Side-chain replacements in a nanobody against a gammaproteobacterial DNA transformation protein

A surface crowded with carboxylates poses a chemical problem, because a binder must compensate for the water it displaces from each charge it covers. The site examined here, on a DNA transformation protein from Gammaproteobacteria, was such a surface: mostly helical and acidic, with an arginine and a tryptophan among its other side chains.

Target sequence: MSANQFANSLHDVFSTFGPIHLKRMFGGHGVFSQGKMFALVVSDQLYIKVDAGMKQALEERGYSPFTYVRQGKTIALSYMEAPEEIYDDPDDACDWARQAYAAALAGK

Starting nanobody sequence: QLQLVESGGGLVQAGGSMRLSCAASGTISGYMMGWHRQAPGKQRELVAKIGQFGTKYDDSVKGRFTISRDNTKNTVYLQMNSLKVEDTAVYYCAAFPRRPDGTTYWGQGTQVTVSS

Modelled complex:
């Protein structure tokens, strides 16, 4: 699946959650709802914004944080690999997106 | 409510093999299932998971352990080969919630002891 095909499929993945807007950003796409970024896509991998509780829950399930290298250092953002049920069931995607959106609002 | 019961643990020599089973009280086909382990004085850690889109393993067990499932028997397995002393732990079966606010179901655990 090409990067554009995967990113565009997110409109369908989050259809129950609501309309989303994709904005090209360095290395991928930011995923926005109502002007707030709640997810990002890099290399065909979706990451969702998390608070501390969501981070812990996803780490227990073996998901990894989004990281990038800047000046030889690995930097981790408060985004985690999206759990697989997001791709399987629009209602599960909606529940995760609502919590990711809430985490994004709380962070800024 | 899903109940999980592990079996198959015990004492094994380093280099040996062991197969753990996790019997579920209900349908597991919709769950991501996992095996965790906890050595004395350590945090519980994910060993392997199996979901709709495949499997994932902790780096320390890749190539040696295999997770599998039989949805008709509602059972999850962990085949452990080339066992090392550091694999000694209580092994727990888990069924992970699909929703962010759901409950993780855990088994009681089964002891695996690897002797040198």
């Amino acid at each position: 699946m090409s990067a554009n095909q995967f990113a565009n499929s997110l409109h369908d993945v989050f259809s129950t959650f609501g309309p989303i807007h994709l904005k090209r950003m360095f290395g991928g796409h930011g995923v926005f709802s109502q002007g707030k970024m709640f997810a990002l896509v890099v290399s065909d991998q979706l990451y969702i914004k998390v608070d501390a509780g969501m981070k812990q829950a996803l780490e227990e399930r073996g998901y990894s944080p989004f990281t990038y290298v800047r000046q030889g250092k690995t930097i981790a953002l408060s985004y985690m690999e999206a759990p697989e049920e997001i791709y399987d069931d629009p209602d599960d995607a909606c529940d995760w997106a609502r919590q990711a959106y809430a985490a994004a609002l709380a962070g800024k | 409510q899903l109940q999980l019961v592990e079996s198959g643990g015990g004492l094994v020599q380093a280099g040996g093999s062991m197969r753990l089973s996790c019997a579920a009280s209900g349908t597991i086909s919709g769950y991501m299932m996992g095996w965790h382990r906890q050595a004395p004085g350590k945090q519980r850690e994910l060993v392997a998971k199996i979901g709709q889109f495949g499997t994932k393993y902790d780096d320390s067990v890749k190539g040696r352990f295999t997770i599998s499932r039989d949805n008709t028997k509602n059972t999850v397995y962990l085949q452990m080969n080339s066992l090392k002393v550091e694999d000694t732990a209580v092994y727990y079966c888990a069924a992970f919630p699909r929703r962010p606010d759901g409950t993780t179901y855990w088994g009681q655990g089964t002891q695996v002891t690897v002797s040198s």

All structures and binding outcomes were computational predictions, without experimental support. Residues were numbered sequentially along each chain, not by an antibody scheme. Each mutant was made from, and compared with, the best design up to that point, termed the parent.

Mutant 1. M32V and R98Y replaced binder Met32 in CDR1, which lay against target Glu84, and Arg98 in CDR3, which touched target Glu85, formed salt bridges with Asp88 and Asp92, and made a backbone hydrogen bond to Trp96. Given these replacements, the mutant was expected to fall far short of the parent in binding. No reliable bound structure was obtained, so the contacts offered no explanation and neither replacement could be singled out.

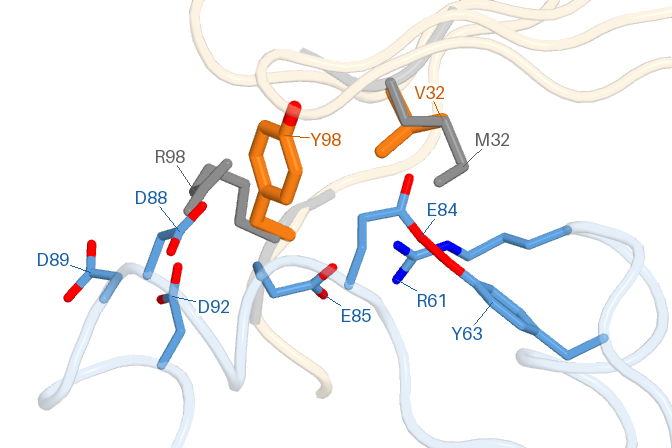
R98Y and M32V, with old side chains gray, new ones orange, and target residues, including Glu84, Glu85, Asp88 and Asp92, blue. Throughout, dashed lines are the polar contacts of just the one model drawn; the text counts only contacts that most of the models share.

Mutant 2. M32I and P97L altered binder Met32, beside target Glu84, and CDR3 Pro97, whose backbone hydrogen-bonded to target Arg61. If both were made, the prediction indicated, binding would probably be compromised. The mutant could not be placed with confidence. Losing proline's restraint may have loosened the loop, although that change was not isolated.

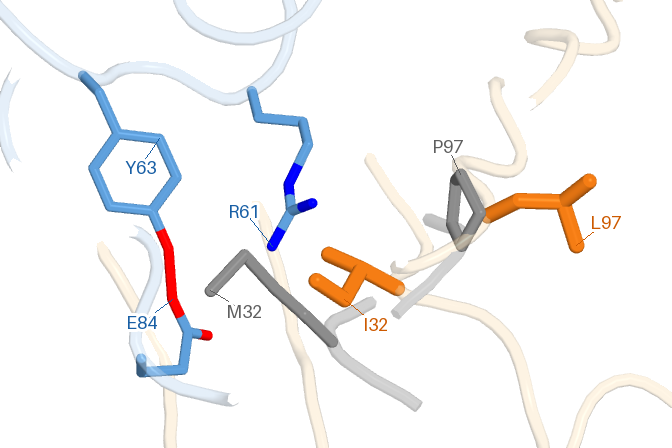
M32I and P97L beside target Arg61, Tyr63 and Glu84.

Mutant 3. K49Y replaced CDR2 Lys49, a hydrogen-bond donor to the backbone of target Arg61, while R98G removed the binder side chain contacting target Glu85, Asp88 and Asp92. The pair greatly lowered predicted affinity, and the binding mode became uncertain. Glycine may have sacrificed packing and loop rigidity, or tyrosine may have fitted poorly in the lysine's place.

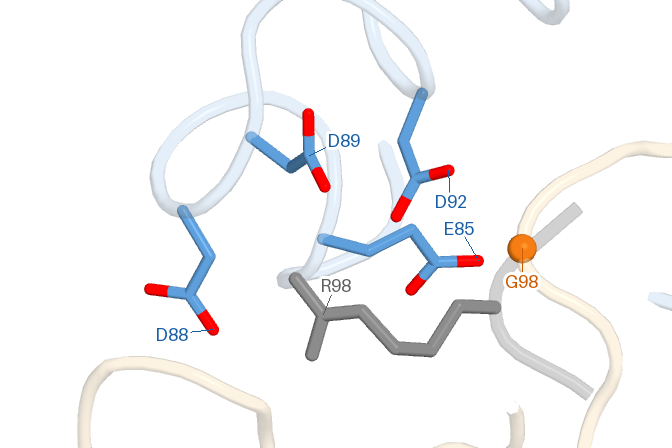
R98G with target Glu85, Asp88, Asp89 and Asp92.

Mutant 4. R98K exchanged the binder arginine paired with target Asp88 and Asp92 for another cation. Applied to the parent, it was predicted to be roughly binding-neutral and was not kept. Lys98 retained the contacts with target Glu85 and Trp96 but neither salt bridge. Binder Pro97 gained packing against target Arg61, and binder Gln52 lost its backbone hydrogen bond to target Glu84. The salt bridges apparently contributed little net benefit, perhaps because desolvation offset their attraction.

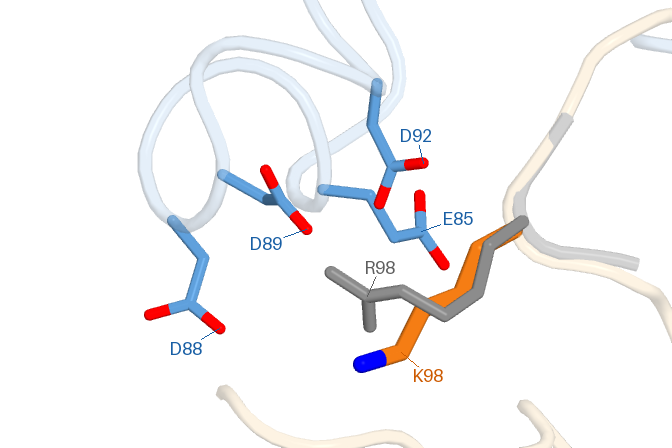
R98K near target Glu85, Asp88 and Asp92.

Mutant 5. M32D and P97W changed the binder residues that touched target Glu84 and Arg61, respectively. The computed outcome was a less stable complex, for which no dependable geometry emerged. Repulsion between the new aspartate and target Glu84 was plausible, as was distortion of CDR3 by the bulky tryptophan.

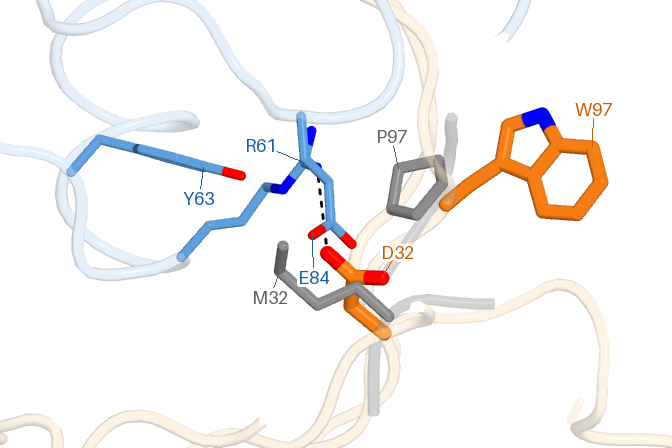
M32D and P97W with target Arg61, Tyr63 and Glu84.

Mutant 6. Q52H and R99T replaced CDR2 Gln52, hydrogen-bonded to target Glu84 and Asp88, and CDR3 Arg99, salt-bridged to target Asp92 and Asp95. The predicted verdict was approximately neutral, and the parent stood. His52 only grazed target Glu84 and Asp88, and Thr99 scarcely reached target Asp95 and Trp96, suggesting that the lost polar interactions were dispensable.

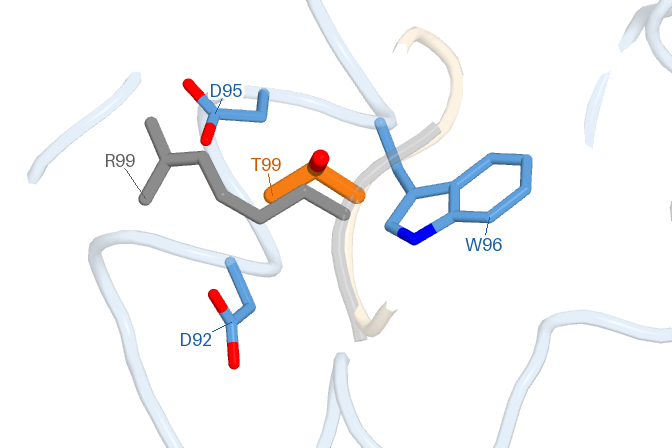
R99T near target Asp92, Asp95 and Trp96.

Mutant 7. F53Y added a hydroxyl to CDR2 Phe53, which rested on target Glu84, and R99K replaced the binder arginine bridging target Asp92 and Asp95. With these replacements, the mutant was expected to surpass the parent in binding, and both were carried forward. Tyr53 packed against target Glu84 and Asp88 and hydrogen-bonded to the latter, whereas Lys99 made only marginal contact with target Asp95 and Trp96. A ring that also donated a hydrogen bond to a carboxylate offered a likely explanation, though the two replacements were not separated.

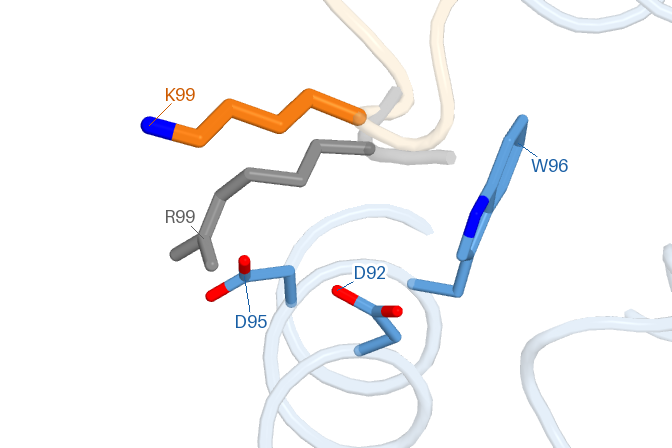
R99K near target Asp92, Asp95 and Trp96.

Mutant 8. K99F and P100L replaced the lightly engaged binder Lys99 and its CDR3 neighbor Pro100, which sat against target Asp95, Trp96 and Gln99. Were both made, modelled binding would probably be little changed, so neither was adopted. Phe99 lay against target Asp92 and Trp96, and Leu100 reached target Met54, Leu58 and Trp96. This packing may have been offset by losses elsewhere: the contact of binder Met32 with target Glu84, and the backbone hydrogen bonds of binder Gln52 and Arg98.

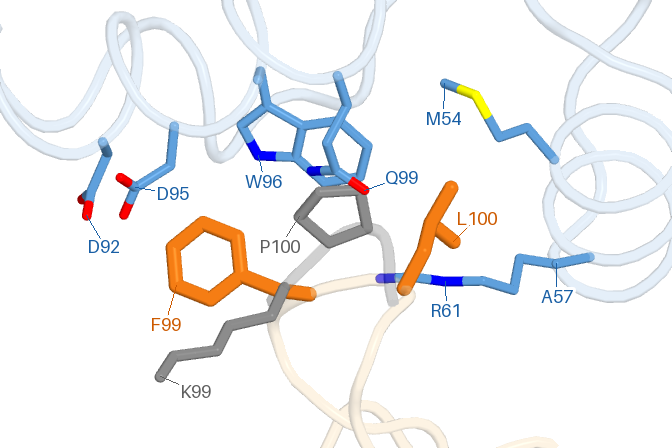
P100L and K99F among target Met54, Asp92, Asp95, Trp96 and Gln99.

Mutant 9. F96R and D101S altered CDR3 Phe96, packed against target Glu60 and Arg61, and Asp101, which brushed target Gln99. Applied to the parent, they were predicted to disfavor binding strongly. No credible bound arrangement resulted. Trading an aromatic face for a positive charge beside target Arg61 was a plausible cause.

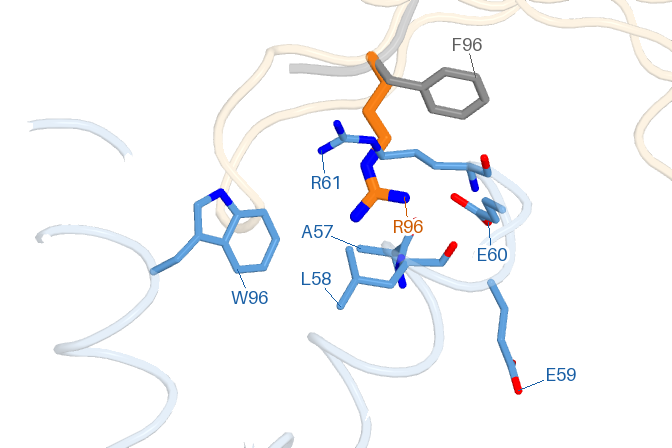
F96R, superimposed on the parent's pose, near target Glu60, Arg61 and Trp96.

Mutant 10. Q52S and P100S replaced binder Gln52, whose backbone bonded to target Glu84, and Pro100, seated on target Asp95, Trp96 and Gln99. The modelled outcome was a marked destabilization of the complex, with the binder's placement unresolved. A small polar serine at position 100 may have lacked the nonpolar surface that proline or leucine presented to target Trp96, although Q52S could have contributed.

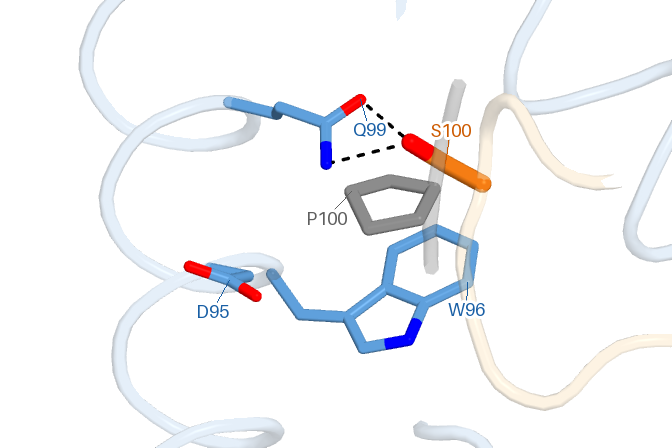
P100S beside target Asp95, Trp96 and Gln99.

Mutant 11. R98Y alone replaced binder Arg98, still paired with target Asp88 and Asp92 and in contact with Glu85 and Trp96. The verdict was a large predicted gain, and this mutant became the parent. Tyr98 gave up the salt bridges but kept the packing against target Glu85 and the backbone hydrogen bond to Trp96. Binder Tyr53 now also met target Glu85, while binder Met32 and Gln52 lost their interactions with target Glu84. A neutral ring may have covered this patch at a lower desolvation cost than arginine. The contrast with mutant 1 suggested that the benefit depended on the surrounding sequence.

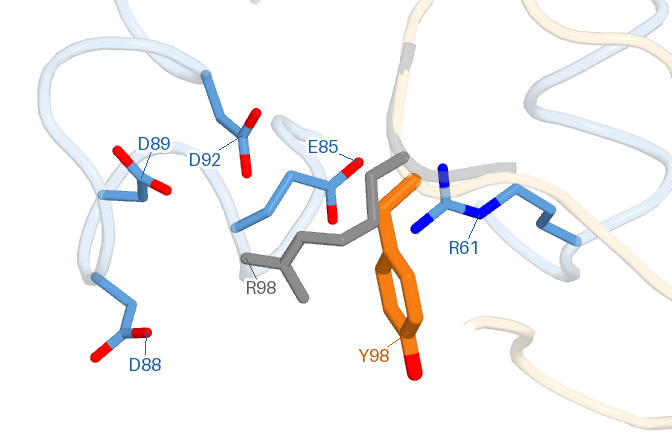
R98Y among target Arg61, Glu85, Asp88 and Asp92.

Mutant 12. M32V shortened binder Met32, now lying against target Arg61, and G51S replaced CDR2 Gly51, which had no persistent target contact. Given this pair, the mutant was expected to bind better than the parent, and both replacements were retained. Val32 hardly touched target Arg61 and Ser51 remained unengaged, but binder Lys49 gained a hydrogen bond to target Tyr63. The benefit was possibly indirect, arising from an adjustment of CDR2.

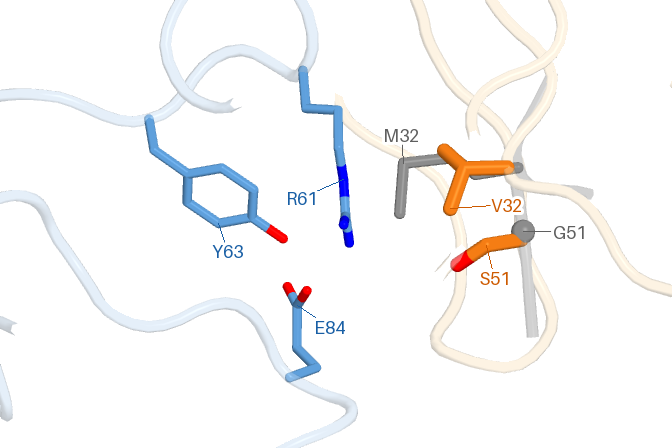
M32V and G51S with target Arg61, Tyr63 and Glu84.

Mutant 13. Y53H and Y98H replaced two binder tyrosines, the first contacting target Glu84, Glu85 and Asp88, the second Glu85 and Trp96. If both were made, binding was predicted to be severely compromised. The histidines nevertheless preserved most contacts, losing only that between position 53 and target Glu85. Binder Val32 and Gln52 even gained contacts with target Glu85 and Asp88, respectively. The contacts did not explain so large a loss, although the smaller, more polar rings may have packed less effectively.

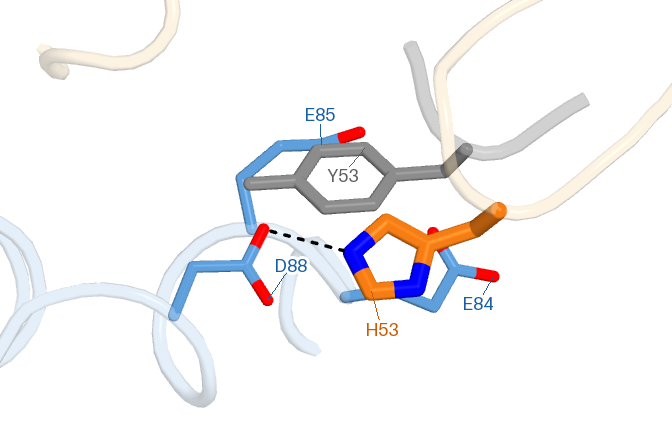
Y53H beside target Glu84, Glu85 and Asp88.

Mutant 14. Y98F removed the hydroxyl of binder Tyr98, next to target Glu85 and Trp96, and D101S removed a binder charge at the edge of target Gln99. Together they left predicted affinity about the same, and the parent was kept. Phe98 reproduced the tyrosine's contacts and Ser101 remained peripheral, implying that the ring at position 98 mattered more than its hydroxyl.

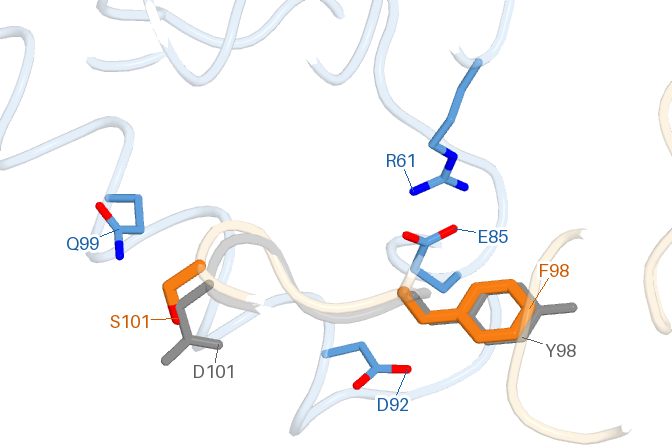
Y98F and D101S with target Arg61, Glu85, Asp92 and Gln99.

Mutant 15. P97L and Y98H changed adjacent binder residues whose backbones bonded to target Arg61 and Trp96, respectively. Introduced into the parent, they strongly disfavored modelled binding. Leu97 kept its bond, whereas His98 packed against and hydrogen-bonded to target Glu85 but lost the bond to Trp96. Binder Lys99 gained a backbone bond to target Arg61, and binder Phe96 left target Glu60. These shifts suggested a less favorably seated CDR3.

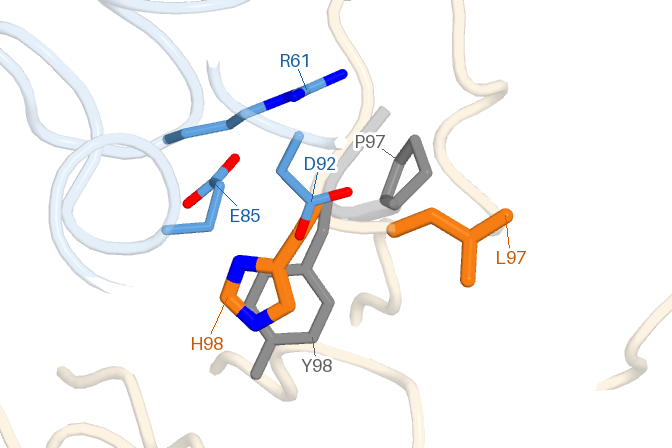
Y98H and P97L near target Arg61, Glu85 and Asp92.

Mutant 16. Y53R and P100G replaced binder Tyr53, spread across target Glu84, Glu85 and Asp88, and Pro100, against target Asp95, Trp96 and Gln99. The predicted outcome was a much less stable complex, without a trustworthy structure. Any attraction between arginine and the acidic patch was presumably outweighed by loss of the aromatic ring, the proline's packing and rigidity, or both.

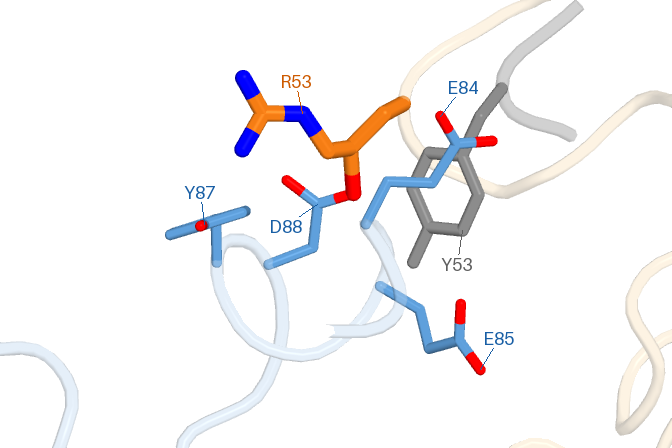
Y53R with target Glu84, Glu85, Tyr87 and Asp88.

Mutant 17. K49R and Y53D replaced binder Lys49, bonded to target Tyr63 and the Arg61 backbone, and Tyr53, bonded to target Asp88. The computed verdict was a loss. Arg49 kept only the backbone bond, and Asp53, though still touching target Glu84, brought a negative charge close to both Glu84 and Asp88. Repulsion and lost contacts probably outweighed a new hydrogen bond from binder Ser51 to target Glu84.

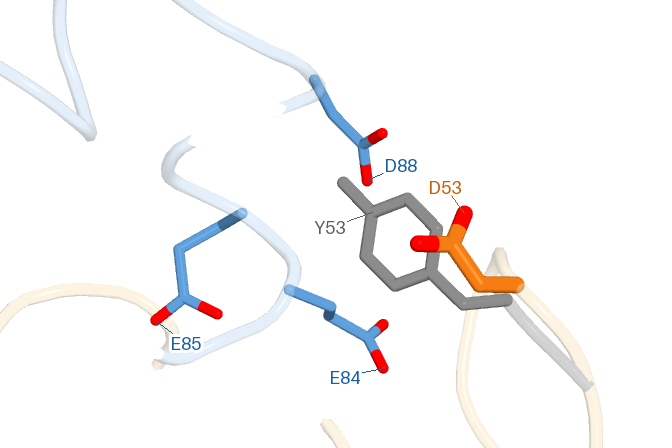
Y53D beside target Glu84, Glu85 and Asp88.

The best design overall was mutant 12, which carried M32V, G51S, F53Y, R98Y and R99K. It was predicted to bind far better than the starting nanobody, and its interface was modelled with confidence.

Final nanobody sequence: QLQLVESGGGLVQAGGSMRLSCAASGTISGYVMGWHRQAPGKQRELVAKISQYGTKYDDSVKGRFTISRDNTKNTVYLQMNSLKVEDTAVYYCAAFPYKPDGTTYWGQGTQVTVSS

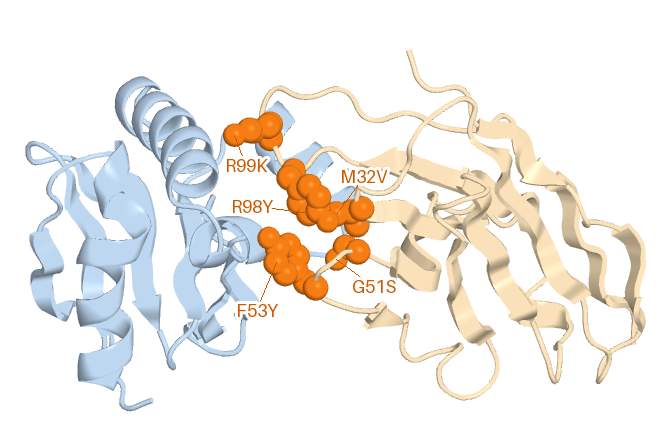
The final complex, with the target pale blue, the binder pale orange, and side chains differing from the start as orange spheres.

Despite the acidity of the site, the predictions favored neutral aromatic rings over the patch formed by target Glu84, Glu85 and Asp88. Binder position 53 was best served by tyrosine, which both packed and donated a hydrogen bond. Position 98 was best served by tyrosine or phenylalanine, a benefit seen only with Tyr53 and Lys99 already present.

The favored interface also retained binder Phe96 against target Glu60 and Arg61, Pro97 bonded to target Arg61, and a nonpolar residue at position 100 against target Trp96. Binder Lys49 bonded to target Arg61 and Tyr63, and framework His36 and Trp106 engaged target Glu60. Position 99 appeared permissive, although Lys99 formed salt bridges with target Asp92 and Asp95 in the final model.

The predictions disfavored mutants with histidine or a charged residue at binder position 53, histidine or glycine at 98, arginine at 96, bulky residues at 97, or serine or glycine at 100. Each of these was tested alongside a second replacement, so their individual costs remained inferences.